# An antibody Fv against an Exiguobacterium HPr domain

The target is an HPr domain-containing protein from Exiguobacterium, and the sequence shown may be just one domain of it.

Target sequence: MEKTYHVTVERGFATLLTRCAHFALAHNVVIRLDSFRLEPTPEALVEALALPIGTHTELRLTVNDDSTVDEFERFLSTYQL

The binder is an antibody Fv with this starting sequence: VH: QVQLQESGPGLVAPSQSLSITCTVSGFSDDTYLDNWVRQPPGKGLEWLGMILSEGYTFYNSALKSRLSISKDNSKSQVFLKMNSLHTDDTARYYCARRVSAEEPYWGQGTTLTVSS VL: DIVLTQSPASLSASVGETVTITCRASGNINNRLAWYQQKQGKSPQLLVYYASNLADGVPSRFSGSGSGTQYSLKINSLQPDDFGSYYCQHQGSSTLTFGGGTKLEIK

Structure prediction before any mutation:
Amino acid sequence: MEKTYHVTVERGFATLLTRCAHFALAHNVVIRLDSFRLEPTPEALVEALALPIGTHTELRLTVNDDSTVDEFERFLSTYQL
Amino acid sequence: QVQLQESGPGLVAPSQSLSITCTVSGFSDDTYLDNWVRQPPGKGLEWLGMILSEGYTFYNSALKSRLSISKDNSKSQVFLKMNSLHTDDTARYYCARRVSAEEPYWGQGTTLTVSS
Amino acid sequence: DIVLTQSPASLSASVGETVTITCRASGNINNRLAWYQQKQGKSPQLLVYYASNLADGVPSRFSGSGSGTQYSLKINSLQPDDFGSYYCQHQGSSTLTFGGGTKLEIK
């Protein structure tokens, strides 16, 4: 199943994306910023630096179970999204 | 205000190596990327590669076998090294820092001539 | 690597005319596109970022548009100061390639 989360780009957004990439690896799930798959690679920094500050964008979680969704939402709540 | 300045050898013989230094001042952000870009006389801009603030590098696929980008954070310097030069590498070389989509900072560039 | 195909390669126009420069990407770049102006002997200057946002200090007669693989820079009411070269650049992923450039000459 797929869940969409609306986020706003702020300074430090690269840290959020890097941690999302690590979450995706740890739980064997897919997280996308728009169409870009987040992996624990440096591309997340490049993508964050391509967005204007204040941009409204989306994180998309593709996952097969509800417990992972609940865990991801708790994870996101700690970054004041 | 952020300032970037390139310094290099000016003239280099074919088959030798190029080293260019980009010195960055007035910068306080923790996340950024630094590009190297060149422009042969009368021609367009060519992206060479970049180094990210955490140290990871990316290169232009056509040139990657000859390129190395590194940095020294203690001196606020970024380095471009290019091996096996020949006359087609004659160009103006720029460094440029991006801190967000709306904040690119460019140096004035330094000219490299590759000639016997 | 994303390839940006920029057209036209050169363009002559009169003061007061409106011109459009195009940039086609080899794959979807999701608005991760900048436009630069470069005057002879100077460093490139940012005009547009994120496909359509004007950089600070850029006159409103410049505008960027497009999405996906197709992008454009429009200059209304050309001024003498607008001559020079224009480049699109991919801003995302792992290779920040430039388009081939457009040389704009004012008659």

The site spans two helical stretches and nearby loops. One stretch carries A14, T15, T18 and R19, with the loop residue R11 just before it. The other presents a hydrophobic face of P42, L45, V46, L49 and A50, bordered by the acidic E43 and E47, and runs into a loop of L51, P52 and I53.

Binder residues carry the prefix H: (heavy chain) or L: (light chain) and are numbered sequentially along each chain. Target residues have no prefix. Each mutant is made from, and compared with, the best design so far, called the incumbent. All structures and binding effects are model predictions, and experiments might show otherwise.

## 1. H:F58Y + L:Y49M

H:F58Y + L:Y49M is predicted to weaken binding greatly. In the starting design, H:F58 of CDR-H2 lies against P42 and E43, and the framework residue L:Y49 rests on P52. Aromatic faces generally suit proline rings, and this mutant adds a hydroxyl to one ring while removing the other. It cannot be placed reliably on the target, so its contacts are unknown and neither substitution can be singled out.

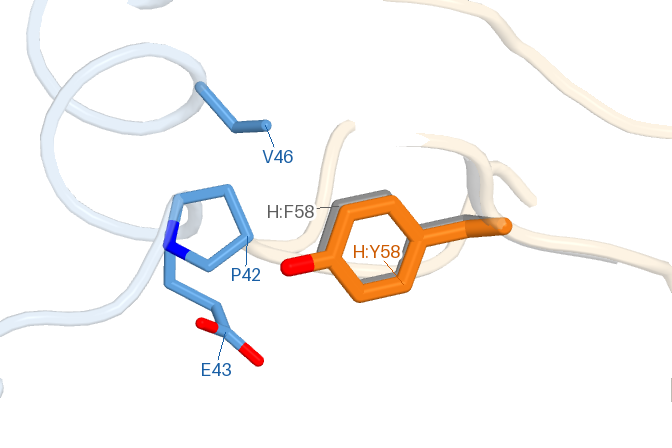
H:F58Y near P42, E43 and V46, with the mutant laid onto the earlier pose, the old side chain gray, the new one orange and target residues blue. Each close-up shows one of several predicted models, with close polar atoms joined by dashes; some don't hold up in repeat predictions, and the text doesn't count them.

## 2. H:D29Y

H:D29Y leaves predicted binding about the same. The CDR-H1 aspartate forms a salt bridge with R11, whereas the tyrosine hydrogen-bonds to that arginine and lies against it. The new contacts apparently make up for the lost charge pair. With no clear gain, the aspartate stays.

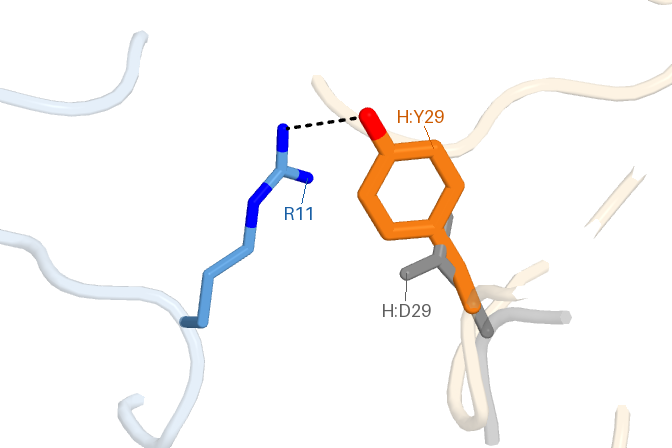
H:D29Y beside the target's R11.

## 3. L:Q91V

The calculation has no real preference between L:Q91V and the incumbent, which stands. Glutamine and valine alike only graze V46 and A50 from CDR-L3. Elsewhere H:T31 gains contact with A14, while H:L33 loses V46, L:R32 loses A50, and the backbone hydrogen bond from L:S93 to E47 disappears. These shifts have little net effect.

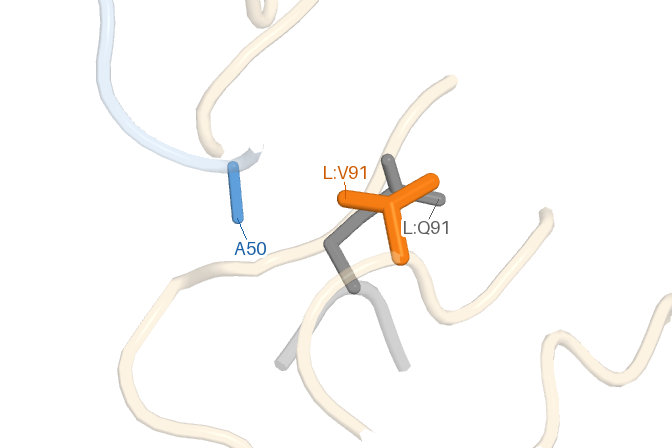
L:Q91V near the target's A50.

## 4. L:G92I + L:L96W

L:G92I + L:L96W is a poorer predicted binder. Both original CDR-L3 residues sit at the fringe of the interface, L:G92 brushing V46, E47 and A50, and L:L96 brushing V46. The mutant has no dependable pose. Added bulk may crowd the helix, or the loop may need glycine's flexibility, but the pair cannot distinguish these possibilities.

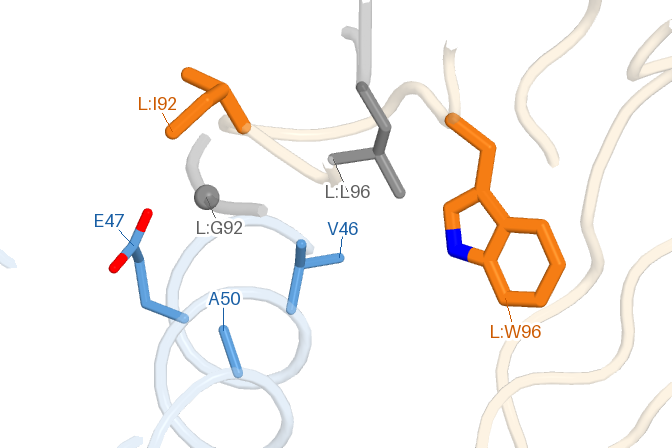
L:G92I + L:L96W with V46, E47 and A50.

## 5. H:A101K

H:A101K is strongly disfavored by the calculation. H:A101, in CDR-H3, makes a backbone-to-backbone hydrogen bond with L49 and nestles against A50, L51 and P52. With lysine, no trustworthy complex emerges. A long, charged side chain is probably a poor fit where the loop comes so close to a nonpolar surface.

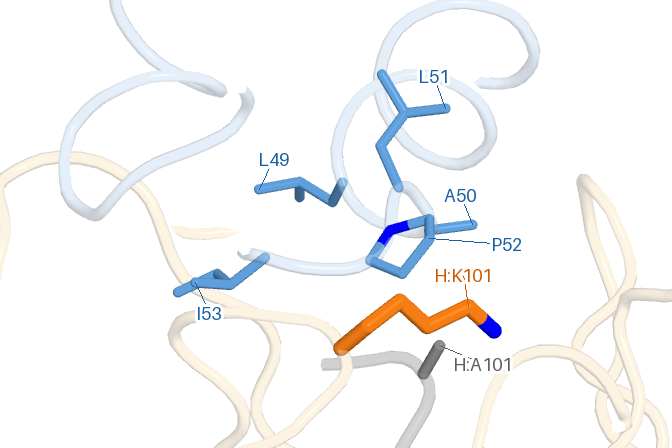
H:A101K beside the target segment from L49 to I53.

## 6. H:D30E

H:D30E is predicted to strengthen binding and becomes the incumbent. The CDR-H1 aspartate has no lasting contact with the target. Glutamate, one methylene longer, lies along T15 and forms a salt bridge with R19. Its neighbor H:T31 now touches A14 and T15 and hydrogen-bonds to T15.

The extra reach, with no change in charge, seems to anchor the loop on this helix. That apparently outweighs the loss of H:A101's contacts with L51 and P52 and of L:R32's with A50.

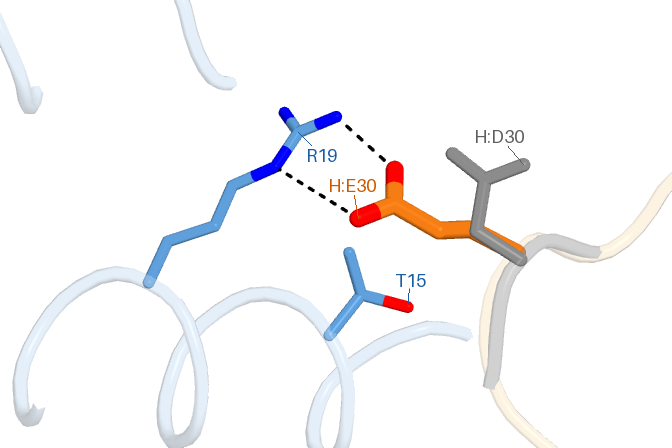
H:D30E with T15 and R19, the old binder laid onto the new pose.

## 7. H:E102F

H:E102F ranks lower than the new incumbent. The CDR-H3 glutamate rests against I53, but the phenylalanine hardly reaches it, and L:S93 trades its backbone hydrogen bond to E47 for contact with E43. A hydrophobic neighbor does not guarantee a good home for an aromatic ring, and this one probably stays poorly buried.

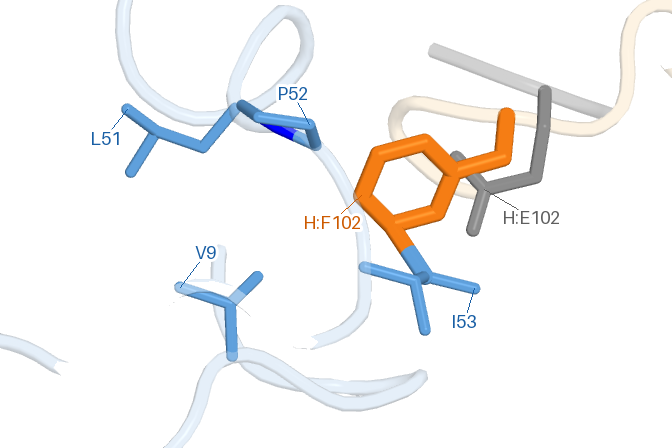
H:E102F with V9, L51, P52 and I53.

## 8. H:R98I + H:A101W

H:R98I + H:A101W is computed to be highly unfavorable. In the incumbent, H:R98 of CDR-H3 skims V46, L49 and A50, while isoleucine skims only L49. Tryptophan keeps alanine's backbone hydrogen bond to L49 and its contact with A50, but finds no new partner for its large ring.

L:Y49 loses P52 and L:S93 loses its hydrogen bond to E47, although CDR-L3 gains contacts with E43, V46 and E47. The changed heavy-chain loop may shift how the light chain sits, with either substitution potentially responsible.

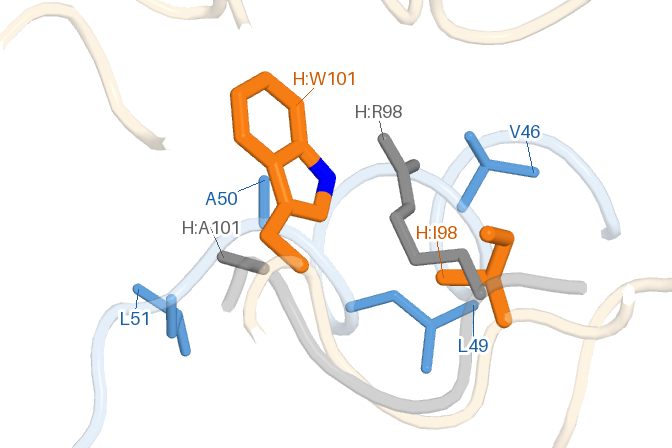
H:R98I + H:A101W with V46, L49, A50 and L51.

## 9. H:D29L + H:E54L

Predicted binding is much weaker with H:D29L + H:E54L. H:L29 touches R11 but cannot replace the salt bridge with a hydrogen bond, as tyrosine does. In CDR-H2, H:E54 lightly touches T18 and L45, and its replacement only T18. H:T31 gains L49, and L:S93 exchanges its hydrogen bond for looser contact with E43 and E47. Replacing both carboxylates with leucine plausibly sacrifices polar interactions for little burial, though the share of each is unknown.

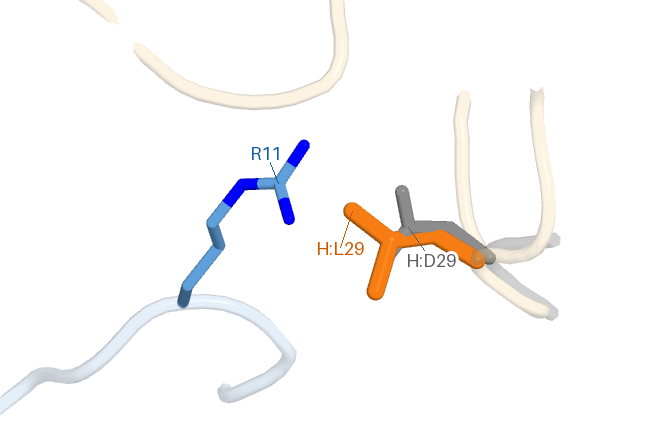
H:D29L beside the target's R11.

## 10. H:E30A + H:L52F

H:E30A + H:L52F ranks far lower. Alanine gives up the glutamate's hold on T15 and R19. In CDR-H2, phenylalanine covers the same P42, L45 and V46 as leucine, and small gains elsewhere at A50 and L51 do not compensate. Losing the salt bridge is a likely cause, in keeping with mutant 6, but the larger ring may also carry a cost.

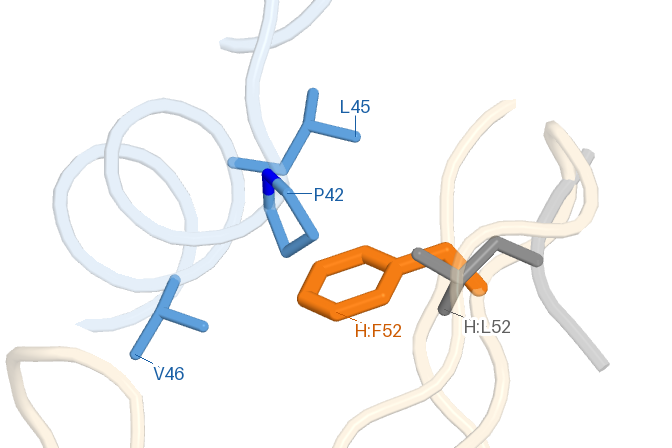
H:L52F against P42, L45 and V46.

## 11. H:Y56Q + H:A101L

H:Y56Q + H:A101L is a much poorer predicted binder. It removes the CDR-H2 ring that rests on P42 and enlarges the residue next to L49 and A50. The model finds no convincing placement for the mutant. The result fits a preference for a small residue at H:101, yet the lost tyrosine could also account for it.

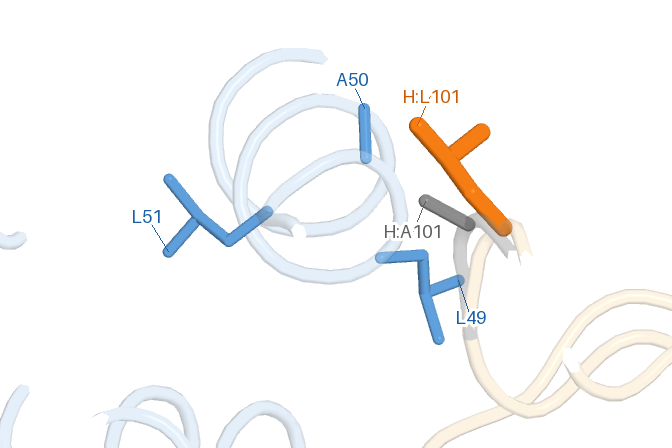
H:A101L near L49, A50 and L51.

## 12. H:E102D + L:Y50G

H:E102D + L:Y50G is favored by the calculation, and both substitutions join H:D30E in the incumbent. The shorter aspartate keeps glutamate's charge and its contact with I53. Glycine in CDR-L2 gives up the tyrosine's contact with P52, while the adjacent L:Y49 gains I53. Trimming these side chains may let the target's loop settle against L:Y49, but neither substitution is tested alone.

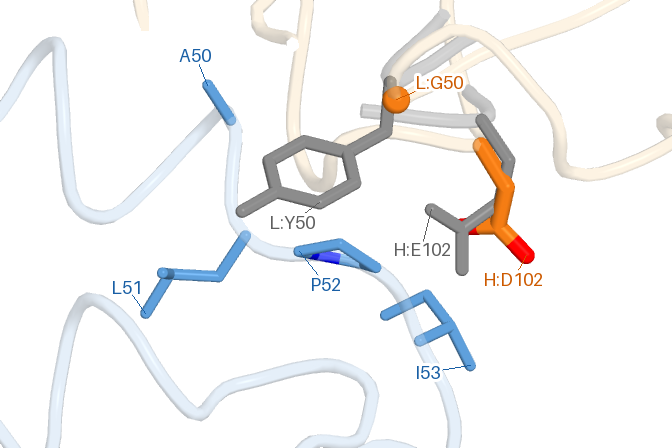
H:E102D + L:Y50G with A50, L51, P52 and I53.

## 13. H:Y105R

The calculation marks H:Y105R as very unfavorable. The CDR-H3 tyrosine just brushes R11, and the arginine makes no persistent target contact. H:D29 loses its salt bridge to R11 and H:T31 its hydrogen bonds to T15. Instead H:D102 pairs with R11, H:T31 bonds to T18, and L:S93 touches E43. A positive charge near R11 may redirect that side chain and unsettle CDR-H1.

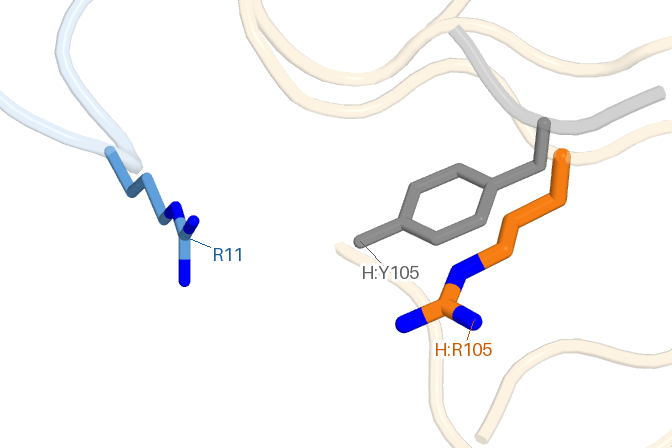
H:Y105R near the target's R11.

## 14. L:S93M

L:S93M is computed to be roughly neutral and is not kept. The serine's backbone hydrogen bond to E47 gives way to glancing contact between methionine and V46 and E47. That bond also vanishes in the neutral mutant 3, so its loss alone is unlikely to explain the lower-ranked mutants that lack it.

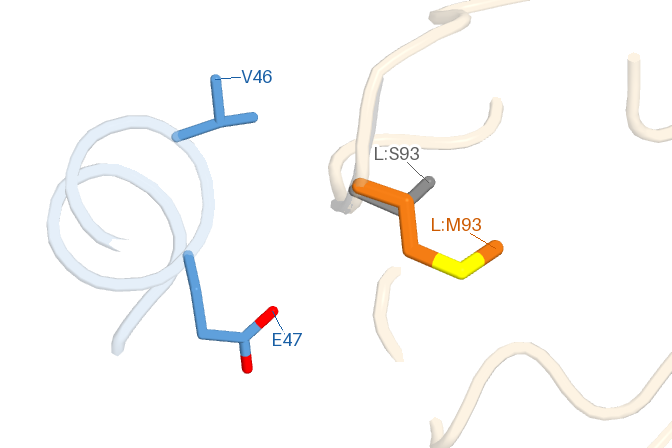
L:S93M near V46 and E47.

## 15. H:Y32L + H:L33I

H:Y32L + H:L33I is predicted to weaken binding sharply. In CDR-H1, H:Y32 only skirts L45 and L49, whereas H:L33 sits firmly against V46 and L49. The mutant's position on the target is too uncertain to read contacts from. Isoleucine branches nearer the backbone and may fit this patch less well, or the tyrosine may support the loop's shape.

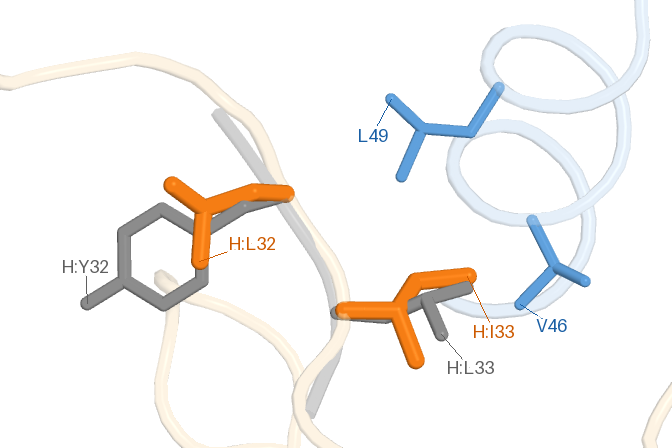
H:Y32L + H:L33I with V46 and L49, the mutant laid onto the earlier pose.

## 16. H:R98H

H:R98H is disfavored by the calculation. Like isoleucine in mutant 8, histidine keeps only a faint touch on L49, losing arginine's slight contacts with V46 and A50. L:S93 gains contact with E43 and E47. These small changes do not readily explain the drop, and arginine's length or charge may help organize CDR-H3.

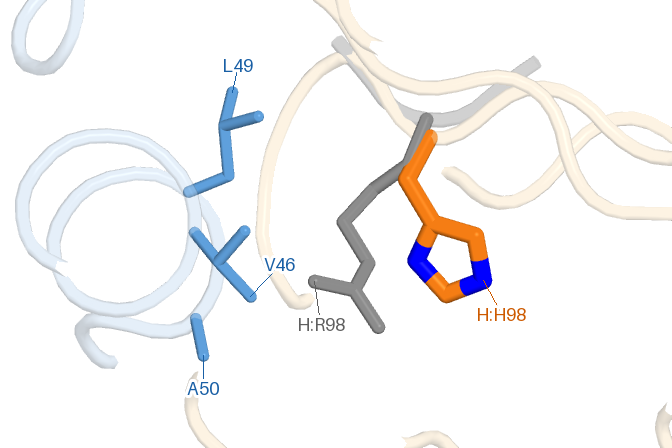
H:R98H with V46, L49 and A50.

## What the target asks of a binder

The best design is mutant 12, carrying H:D30E + H:E102D + L:Y50G. It is a far better predicted binder than the starting design, although confidence in its modelled interface is only moderate.

Final sequence: VH: QVQLQESGPGLVAPSQSLSITCTVSGFSDETYLDNWVRQPPGKGLEWLGMILSEGYTFYNSALKSRLSISKDNSKSQVFLKMNSLHTDDTARYYCARRVSADEPYWGQGTTLTVSS VL: DIVLTQSPASLSASVGETVTITCRASGNINNRLAWYQQKQGKSPQLLVYGASNLADGVPSRFSGSGSGTQYSLKINSLQPDDFGSYYCQHQGSSTLTFGGGTKLEIK

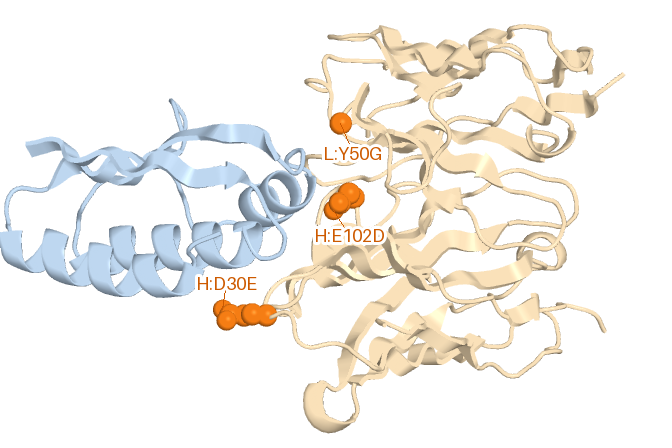
The whole final complex, with the target pale blue, the binder pale orange and the side chains that differ from the start shown as orange spheres.

The predictions favor a hydrophobic center with complementary charges around it. H:L33, H:M50 and H:L52 cover the patch formed by L45, V46 and L49, while the aromatic H:Y56 and H:F58 meet P42. No mutant that alters this group improves on it, though all such mutants carry a second substitution.

At the rim, the target's arginines call for acidic partners of the right reach. Glutamate at H:30 reaches R19 where aspartate does not, and the hydroxyl-bearing H:T31 engages T15. H:D29 and H:E103 pair with R11, with tyrosine tolerated at H:29. On the acidic side, L:R32 pairs with E47.

From L49 to I53, the predictions favor compact side chains around a retained L:Y49, which rests on P52 and I53. These are alanine at H:101, whose backbone bonds to L49, and aspartate at H:102 together with glycine at L:50. They argue against lysine and probably other large residues at H:101, phenylalanine at H:102, and arginine at H:105 near R11. They also favor keeping H:R98, a reminder that a residue with little direct contact can still matter.